# Side-chain changes in a minibinder against a pilus assembly chaperone

The target is a pili assembly chaperone N-terminal domain-containing protein from Pseudomonadota.

Target sequence: MSVHVFPRQFARRTAFVVAALVLLWPQHGQGAGILHLPRAELRLEPGRAPSELLAENRGDSPLYLDVEQHLLLNPGLTPEVLAPVGETERPSLLVTPKRLILAPGQKYRMSVRVLHAPARTQVWRITFRPRERVILNGGEADGSAPLIINMAYGVLIYQIAEHAQP

Starting binder sequence: MLKIGSIEIRKLKKGGLHVELIIYDPETAKIYEVKFNIKDEEEFDKVLEKLEERLRKLLEKYVKEIREKLREQ

All the structures and binding effects described here are computed predictions, and none has been measured.

## Ala29→Phe + Glu43→His

In the starting binder, our first baseline, loop residue Ala29 rests against target Leu37 and shares a backbone hydrogen bond with target Gly154. Glu43, in the first helix, grazes target Ser144.

For Ala29→Phe + Glu43→His, the model expects binding to fall sharply. It finds no reliable arrangement of the complex. A phenyl ring may be too large beside Leu37, but the two changes cannot be separated.

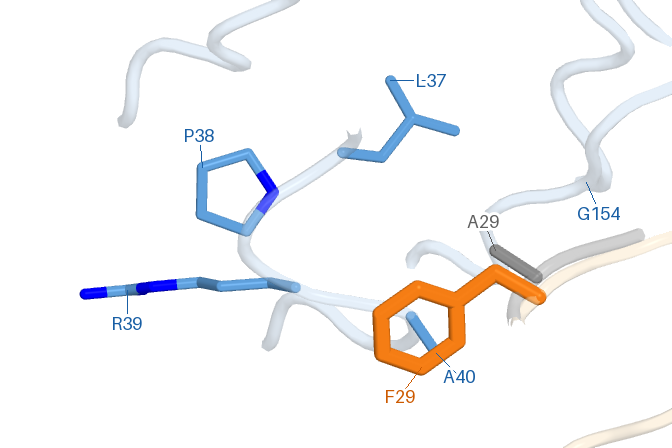
Ala29→Phe, with the old side chain gray, the new one orange, and target residues including Leu37, Ala40 and Gly154 blue. Throughout, dashed lines are the polar contacts of just the one model drawn; the description keeps to bonds found in a majority of the models.

## Lys35→Arg + Lys39→Arg + Glu52→Thr

Lys35, on the binder's third strand, pairs its backbone with target Ile148. Loop residues Lys39 and Glu52 make no lasting contact with the target.

Predicted binding, given these three changes, drops. Arg35 keeps the pairing and leans on Ile148, but its charge lies near target Arg133. Repulsion is a plausible cause, although the loop changes, both still out of contact, could contribute.

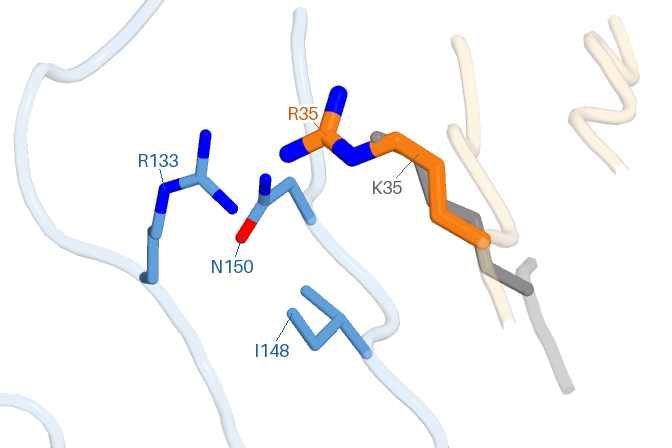
Lys35→Arg with target Arg133, Ile148 and Asn150.

## Tyr24→Trp

Tyr24, on the binder's second strand, lies against target Glu80 and Arg125 and hydrogen-bonds to both.

By the model's reckoning, the Tyr24→Trp variant is a far weaker binder than the baseline. It cannot be placed on the target with confidence. Tryptophan lacks the hydroxyl and has a larger ring system, which probably fits this space poorly.

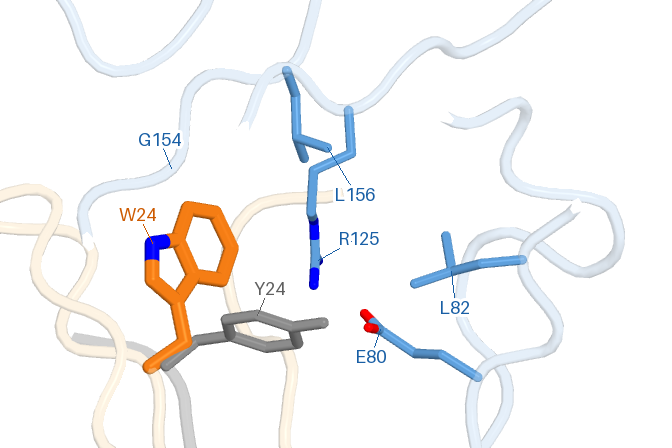
Tyr24→Trp with target Glu80, Leu82, Arg125 and Gly154.

## Lys50→Met

Lys50, in the binder's first helix, just brushes target Asn137 and Leu147.

If you make Lys50→Met in this binder, predicted binding goes down. Methionine does settle against Leu147, so the added hydrophobic contact apparently fails to make up for losing a charged, polar tip.

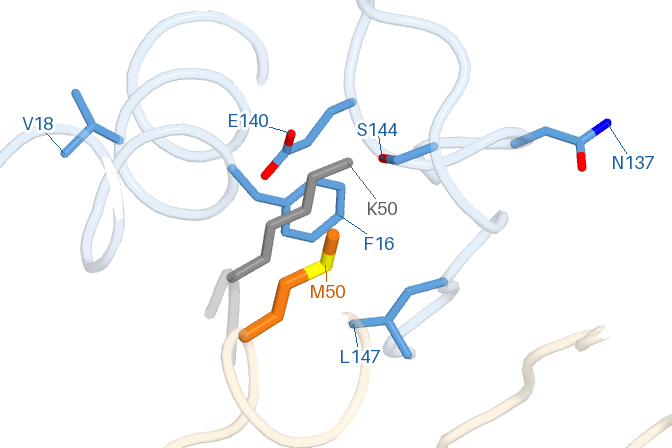
Lys50→Met with target Asn137, Glu140, Ser144 and Leu147.

## Ser6→Ala + Asn37→Val + Glu43→His

All three binder residues make glancing contacts: first-strand Ser6 with target Pro79 and Glu80, third-strand Asn37 with target Ala145, and helical Glu43 with target Ser144.

For this combination, the model expects binding to fall steeply. No dependable complex emerges, and such light contacts do not explain the loss. Glu43→His has now appeared in two poor designs, but never alone.

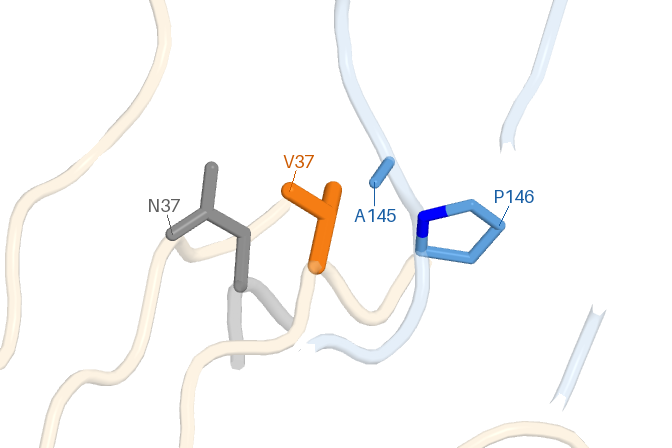
Asn37→Val with target Ala145 and Pro146.

## Ile4→Glu + Tyr24→Arg

Ile4, on the binder's first strand, skims target Thr78, while Tyr24 bridges target Glu80 and Arg125.

Modelled binding, given Ile4→Glu + Tyr24→Arg, drops. Glu4 finds no steady partner. Arg24 forms a salt bridge with Glu80 but sits close to the positive Arg125, which may offset the gain.

The effects also spread. Binder Leu2 picks up target Leu72 and Leu156, and binder Glu33 trades its salt bridge with target Arg129 for a hydrogen bond to target Asn150. Binder Gly5 loses its backbone bond to Glu80, and binder Ile31 comes off target Tyr153.

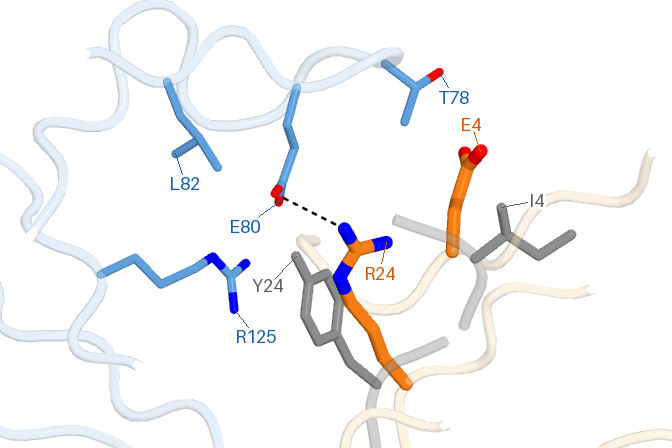
Tyr24→Arg and Ile4→Glu with target Thr78, Glu80 and Arg125.

## Tyr24→Leu + Ile31→Phe + Asn37→Tyr

Binder Tyr24 engages target Glu80 and Arg125, and binder Asn37 grazes target Ala145. Ile31, on the third strand, pairs with target Ala152 and lies across Ala152, Tyr153 and Gly154.

By the model's reckoning, this variant binds far more weakly than the baseline. Its position on the target is uncertain. A ring at 31 might crowd the strand pairing, though either other change could be responsible.

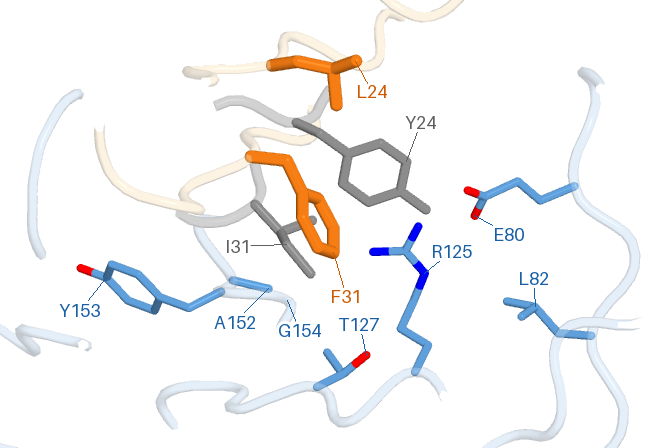
Ile31→Phe and Tyr24→Leu with target Glu80, Arg125, Ala152 and Tyr153.

## Val34→Met + Phe36→Asn

These residues share one face of the binder's third strand, Val34 against target Ile149 and Phe36 against target Leu147.

If you make Val34→Met + Phe36→Asn, predicted binding goes down a long way. The model settles on no convincing complex. Asparagine is probably a poor partner for leucine, and methionine gives up the β-branching that suits a strand.

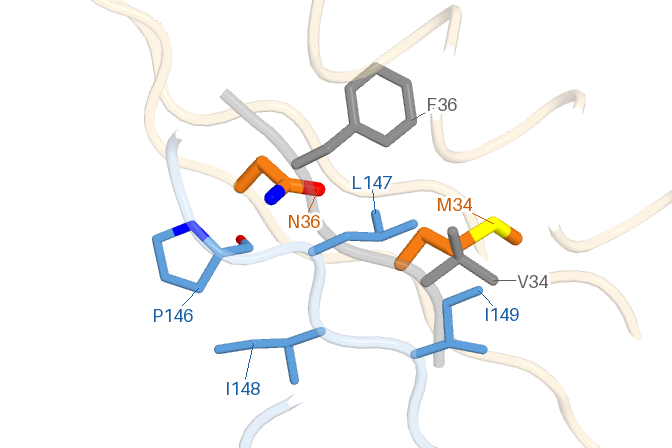
Val34→Met and Phe36→Asn with target Leu147, Ile148 and Ile149.

## Tyr24→Arg + Glu43→Leu + Glu49→Lys

Binder Tyr24 contacts target Glu80 and Arg125. In the binder's first helix, Glu43 brushes target Ser144 and Glu49 has no steady target partner.

For these changes, the model expects binding to fall heavily. There is no trustworthy geometry to inspect. All three make the binder more positive, which may be unwelcome at a site containing target Arg125 and Arg129.

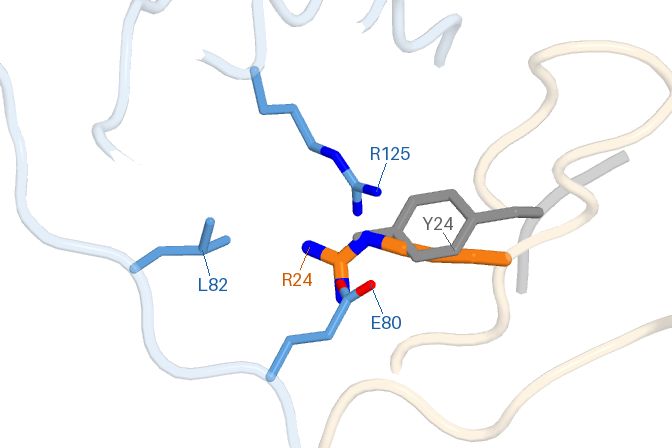
Tyr24→Arg with target Glu80, Leu82 and Arg125.

## Gly5→Leu + Ile38→Val + Lys50→Arg

The baseline is still the starting binder. Its first-strand Gly5 shares a backbone hydrogen bond with target Glu80, third-strand Ile38 has no lasting target contact, and Lys50 grazes target Asn137 and Leu147.

Predicted binding, given these changes, rises, and this design becomes the baseline. Leu5 keeps the backbone bond and adds packing against Glu80. Arg50 lies along Leu147 and hydrogen-bonds to target Ser144, while Val38 stays out of contact. Binder Tyr24 gives up its hydrogen bonds to Glu80 and Arg125 and engages target Gly154 instead.

Arginine offers both packing and a polar tip, which could explain why it fares differently from methionine, but Leu5 may matter as much.

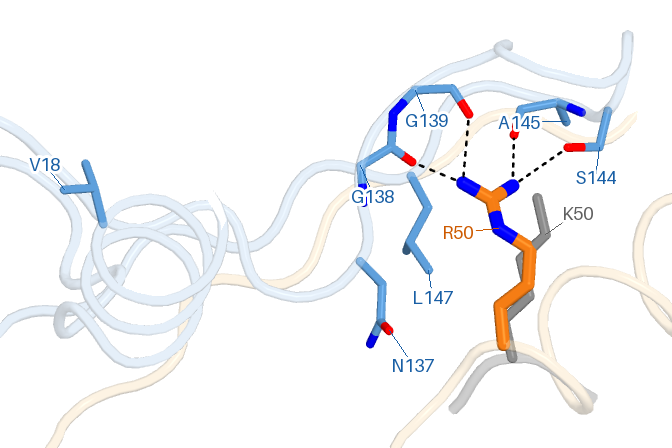
Lys50→Arg with target Gly138, Ser144, Ala145 and Leu147.

## Tyr24→Phe + Ala29→Pro

Binder Tyr24 now rests on target Gly154 and hydrogen-bonds to its backbone. Binder Ala29 also bonds to Gly154 and touches target Leu37.

By the model's reckoning, the Tyr24→Phe + Ala29→Pro variant is a stronger binder than the baseline, and both changes carry forward. Phe24 stays on Gly154, so the hydroxyl seems dispensable in this setting. Pro29 keeps alanine's contacts and also reaches target Ala40. Its compact ring may stiffen the loop, though neither change is tested alone.

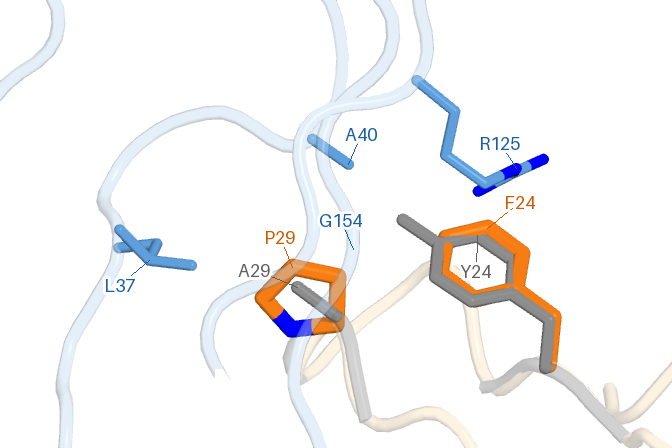
Ala29→Pro and Tyr24→Phe with target Leu37, Ala40, Arg125 and Gly154.

## Leu58→Ala

Leu58, in the binder's second helix, makes no persistent contact with the target.

If you make Leu58→Ala, predicted binding goes up, giving a new baseline. Ala58 is also out of contact, but binder Asn37 gains a backbone hydrogen bond to target Pro146, lengthening the strand pairing. The effect is presumably indirect, perhaps through an adjustment in the binder's own packing.

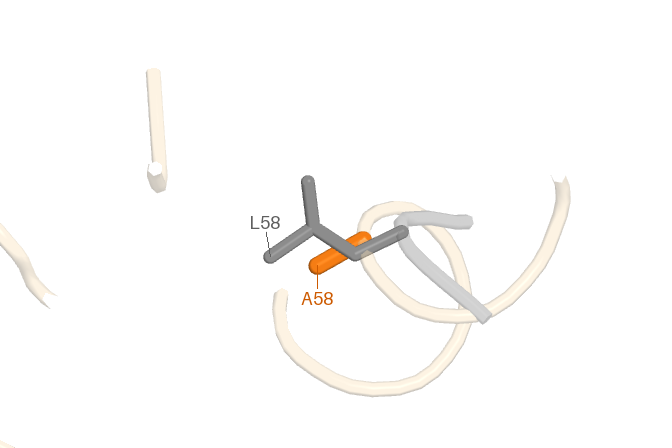
Leu58→Ala, with no target residue near enough to be drawn.

## Leu5→Trp + Glu33→Val + Glu43→Val

Binder Leu5 holds target Glu80, and binder Glu43 now rests on target Ala145. Third-strand Glu33 pairs with target Asn150 and forms a salt bridge with target Arg129.

For this set, the model expects binding to fall far below the baseline. The binder shifts on the target. Trp5 lies against Glu80 and target Arg125 but loses its backbone bond, Val33 keeps its pairing without the salt bridge, and Val43 stays on Ala145. Binder Tyr32 leaves target Ile135, and Asn37 lets go of target Pro146. Both the bulk at 5 and the missing charge at 33 are plausible causes.

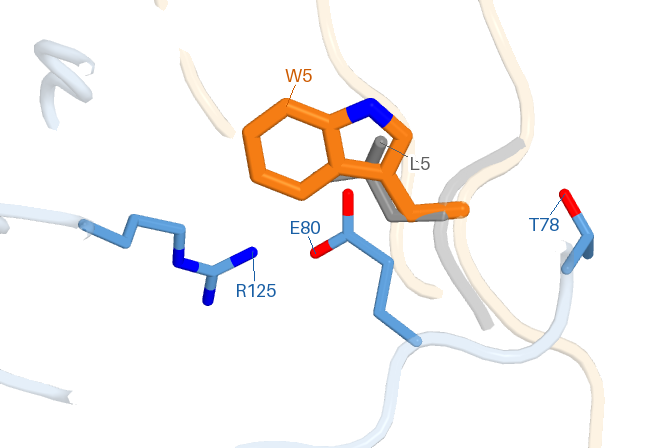
Leu5→Trp with target Thr78, Glu80 and Arg125.

## Leu5→Phe + Lys35→Glu + Phe36→Val

In the baseline, Leu5 bonds to and covers target Glu80, Lys35 pairs with target Ile148, and Phe36 sits against target Leu147.

Computed binding, given these changes, drops sharply. Those contacts all survive, and Phe5 even adds target Arg125, but binder Tyr32 and Asn37 again lose target Ile135 and Pro146. Valine may cover Leu147 less well, although the local contacts do not explain so large a fall.

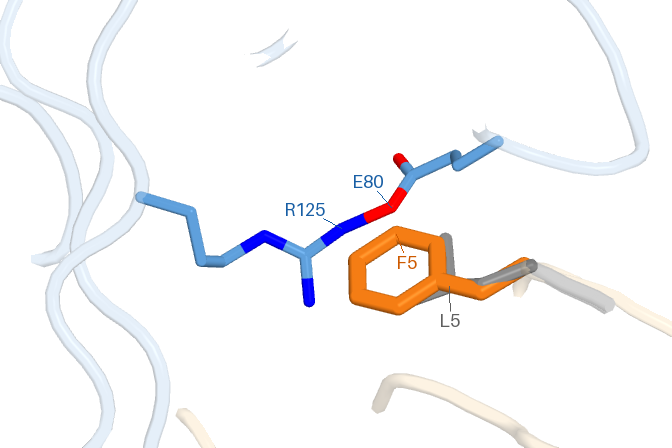
Leu5→Phe with target Glu80 and Arg125.

## Tyr32→Phe + Arg50→Lys

Tyr32, on the binder's third strand, touches target Ile135 and Met151. Binder Arg50 lies on target Leu147 and now hydrogen-bonds to the backbone of target Gly138 and Ala145.

By the model's reckoning, this variant is a much weaker binder than the baseline. Phe32 keeps Met151 but exchanges Ile135 for target Ile149. Lys50 only skims the target loop and Leu147, and Asn37 loses its bond to target Pro146. Lysine probably cannot bridge two backbone carbonyls as arginine's broad guanidinium does, though Phe32 may share the blame.

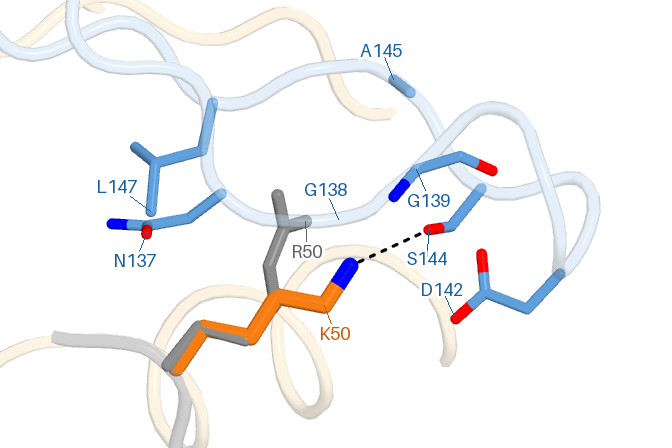
Arg50→Lys with target Gly138, Ser144, Ala145 and Leu147.

## Ile31→Arg

Binder Ile31 pairs with target Ala152 and covers the target strand from there to Gly154.

If you make Ile31→Arg, predicted binding goes down steeply. Arginine preserves those contacts but brings its charge close to target Arg125, while binder Tyr32 and Asn37 lose target Ile135 and Pro146. This change stands alone, and repulsion at a site suited to a hydrophobic side chain is the likeliest explanation.

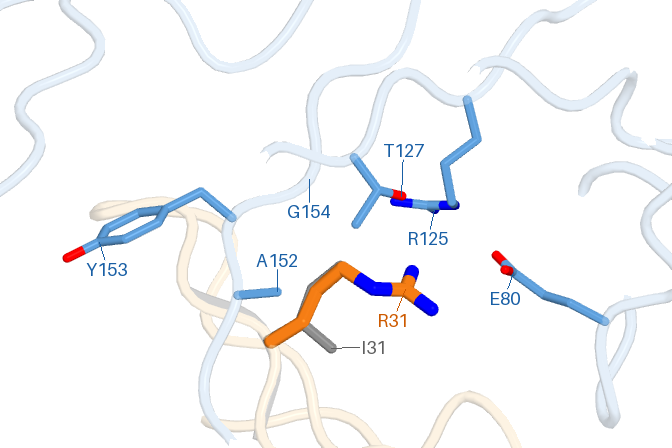
Ile31→Arg with target Arg125, Ala152, Tyr153 and Gly154.

## The best design and what the target wants

The best design carries Gly5→Leu + Tyr24→Phe + Ala29→Pro + Ile38→Val + Lys50→Arg + Leu58→Ala. It is predicted to bind far better than the starting binder, with a confidently modelled interface.

Final sequence: MLKILSIEIRKLKKGGLHVELIIFDPETPKIYEVKFNVKDEEEFDKVLERLEERLRKALEKYVKEIREKLREQ

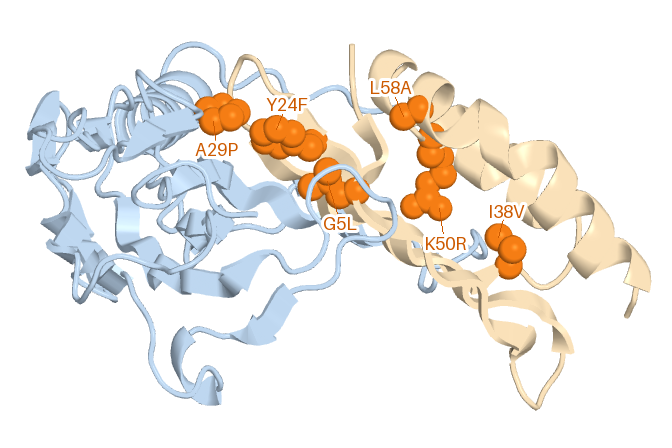
The whole final complex, with the target pale blue, the binder pale orange and the changed side chains as orange spheres.

The predictions favor a binder whose backbone pairs with the target from Pro146 to Gly154, here through binder positions 29, 31, 33, 35 and 37. Hydrophobic side chains cover that stretch: Ile31 on target Ala152 to Gly154, Tyr32 on target Met151 and nearby Ile135, Val34 on target Ile149, and Phe36, Val47 and Leu51 around target Leu147. An acidic residue at binder position 33 complements target Arg129.

Around this core, the favored binder has arginine at 50 to bond with the target backbone, leucine at 5 against target Glu80, a phenyl ring at 24, a compact proline at 29 and, away from the interface, alanine at 58. Of these, only Ala58 shows its benefit in isolation.

The predictions argue most directly against arginine at 31, tryptophan at 24 and methionine at 50. Less certainly, because the changes come in groups, they disfavor arginine at 24 or 35 beside the target's own arginines, aromatic rings at 5, 29 or 31, and small or polar replacements for Phe36.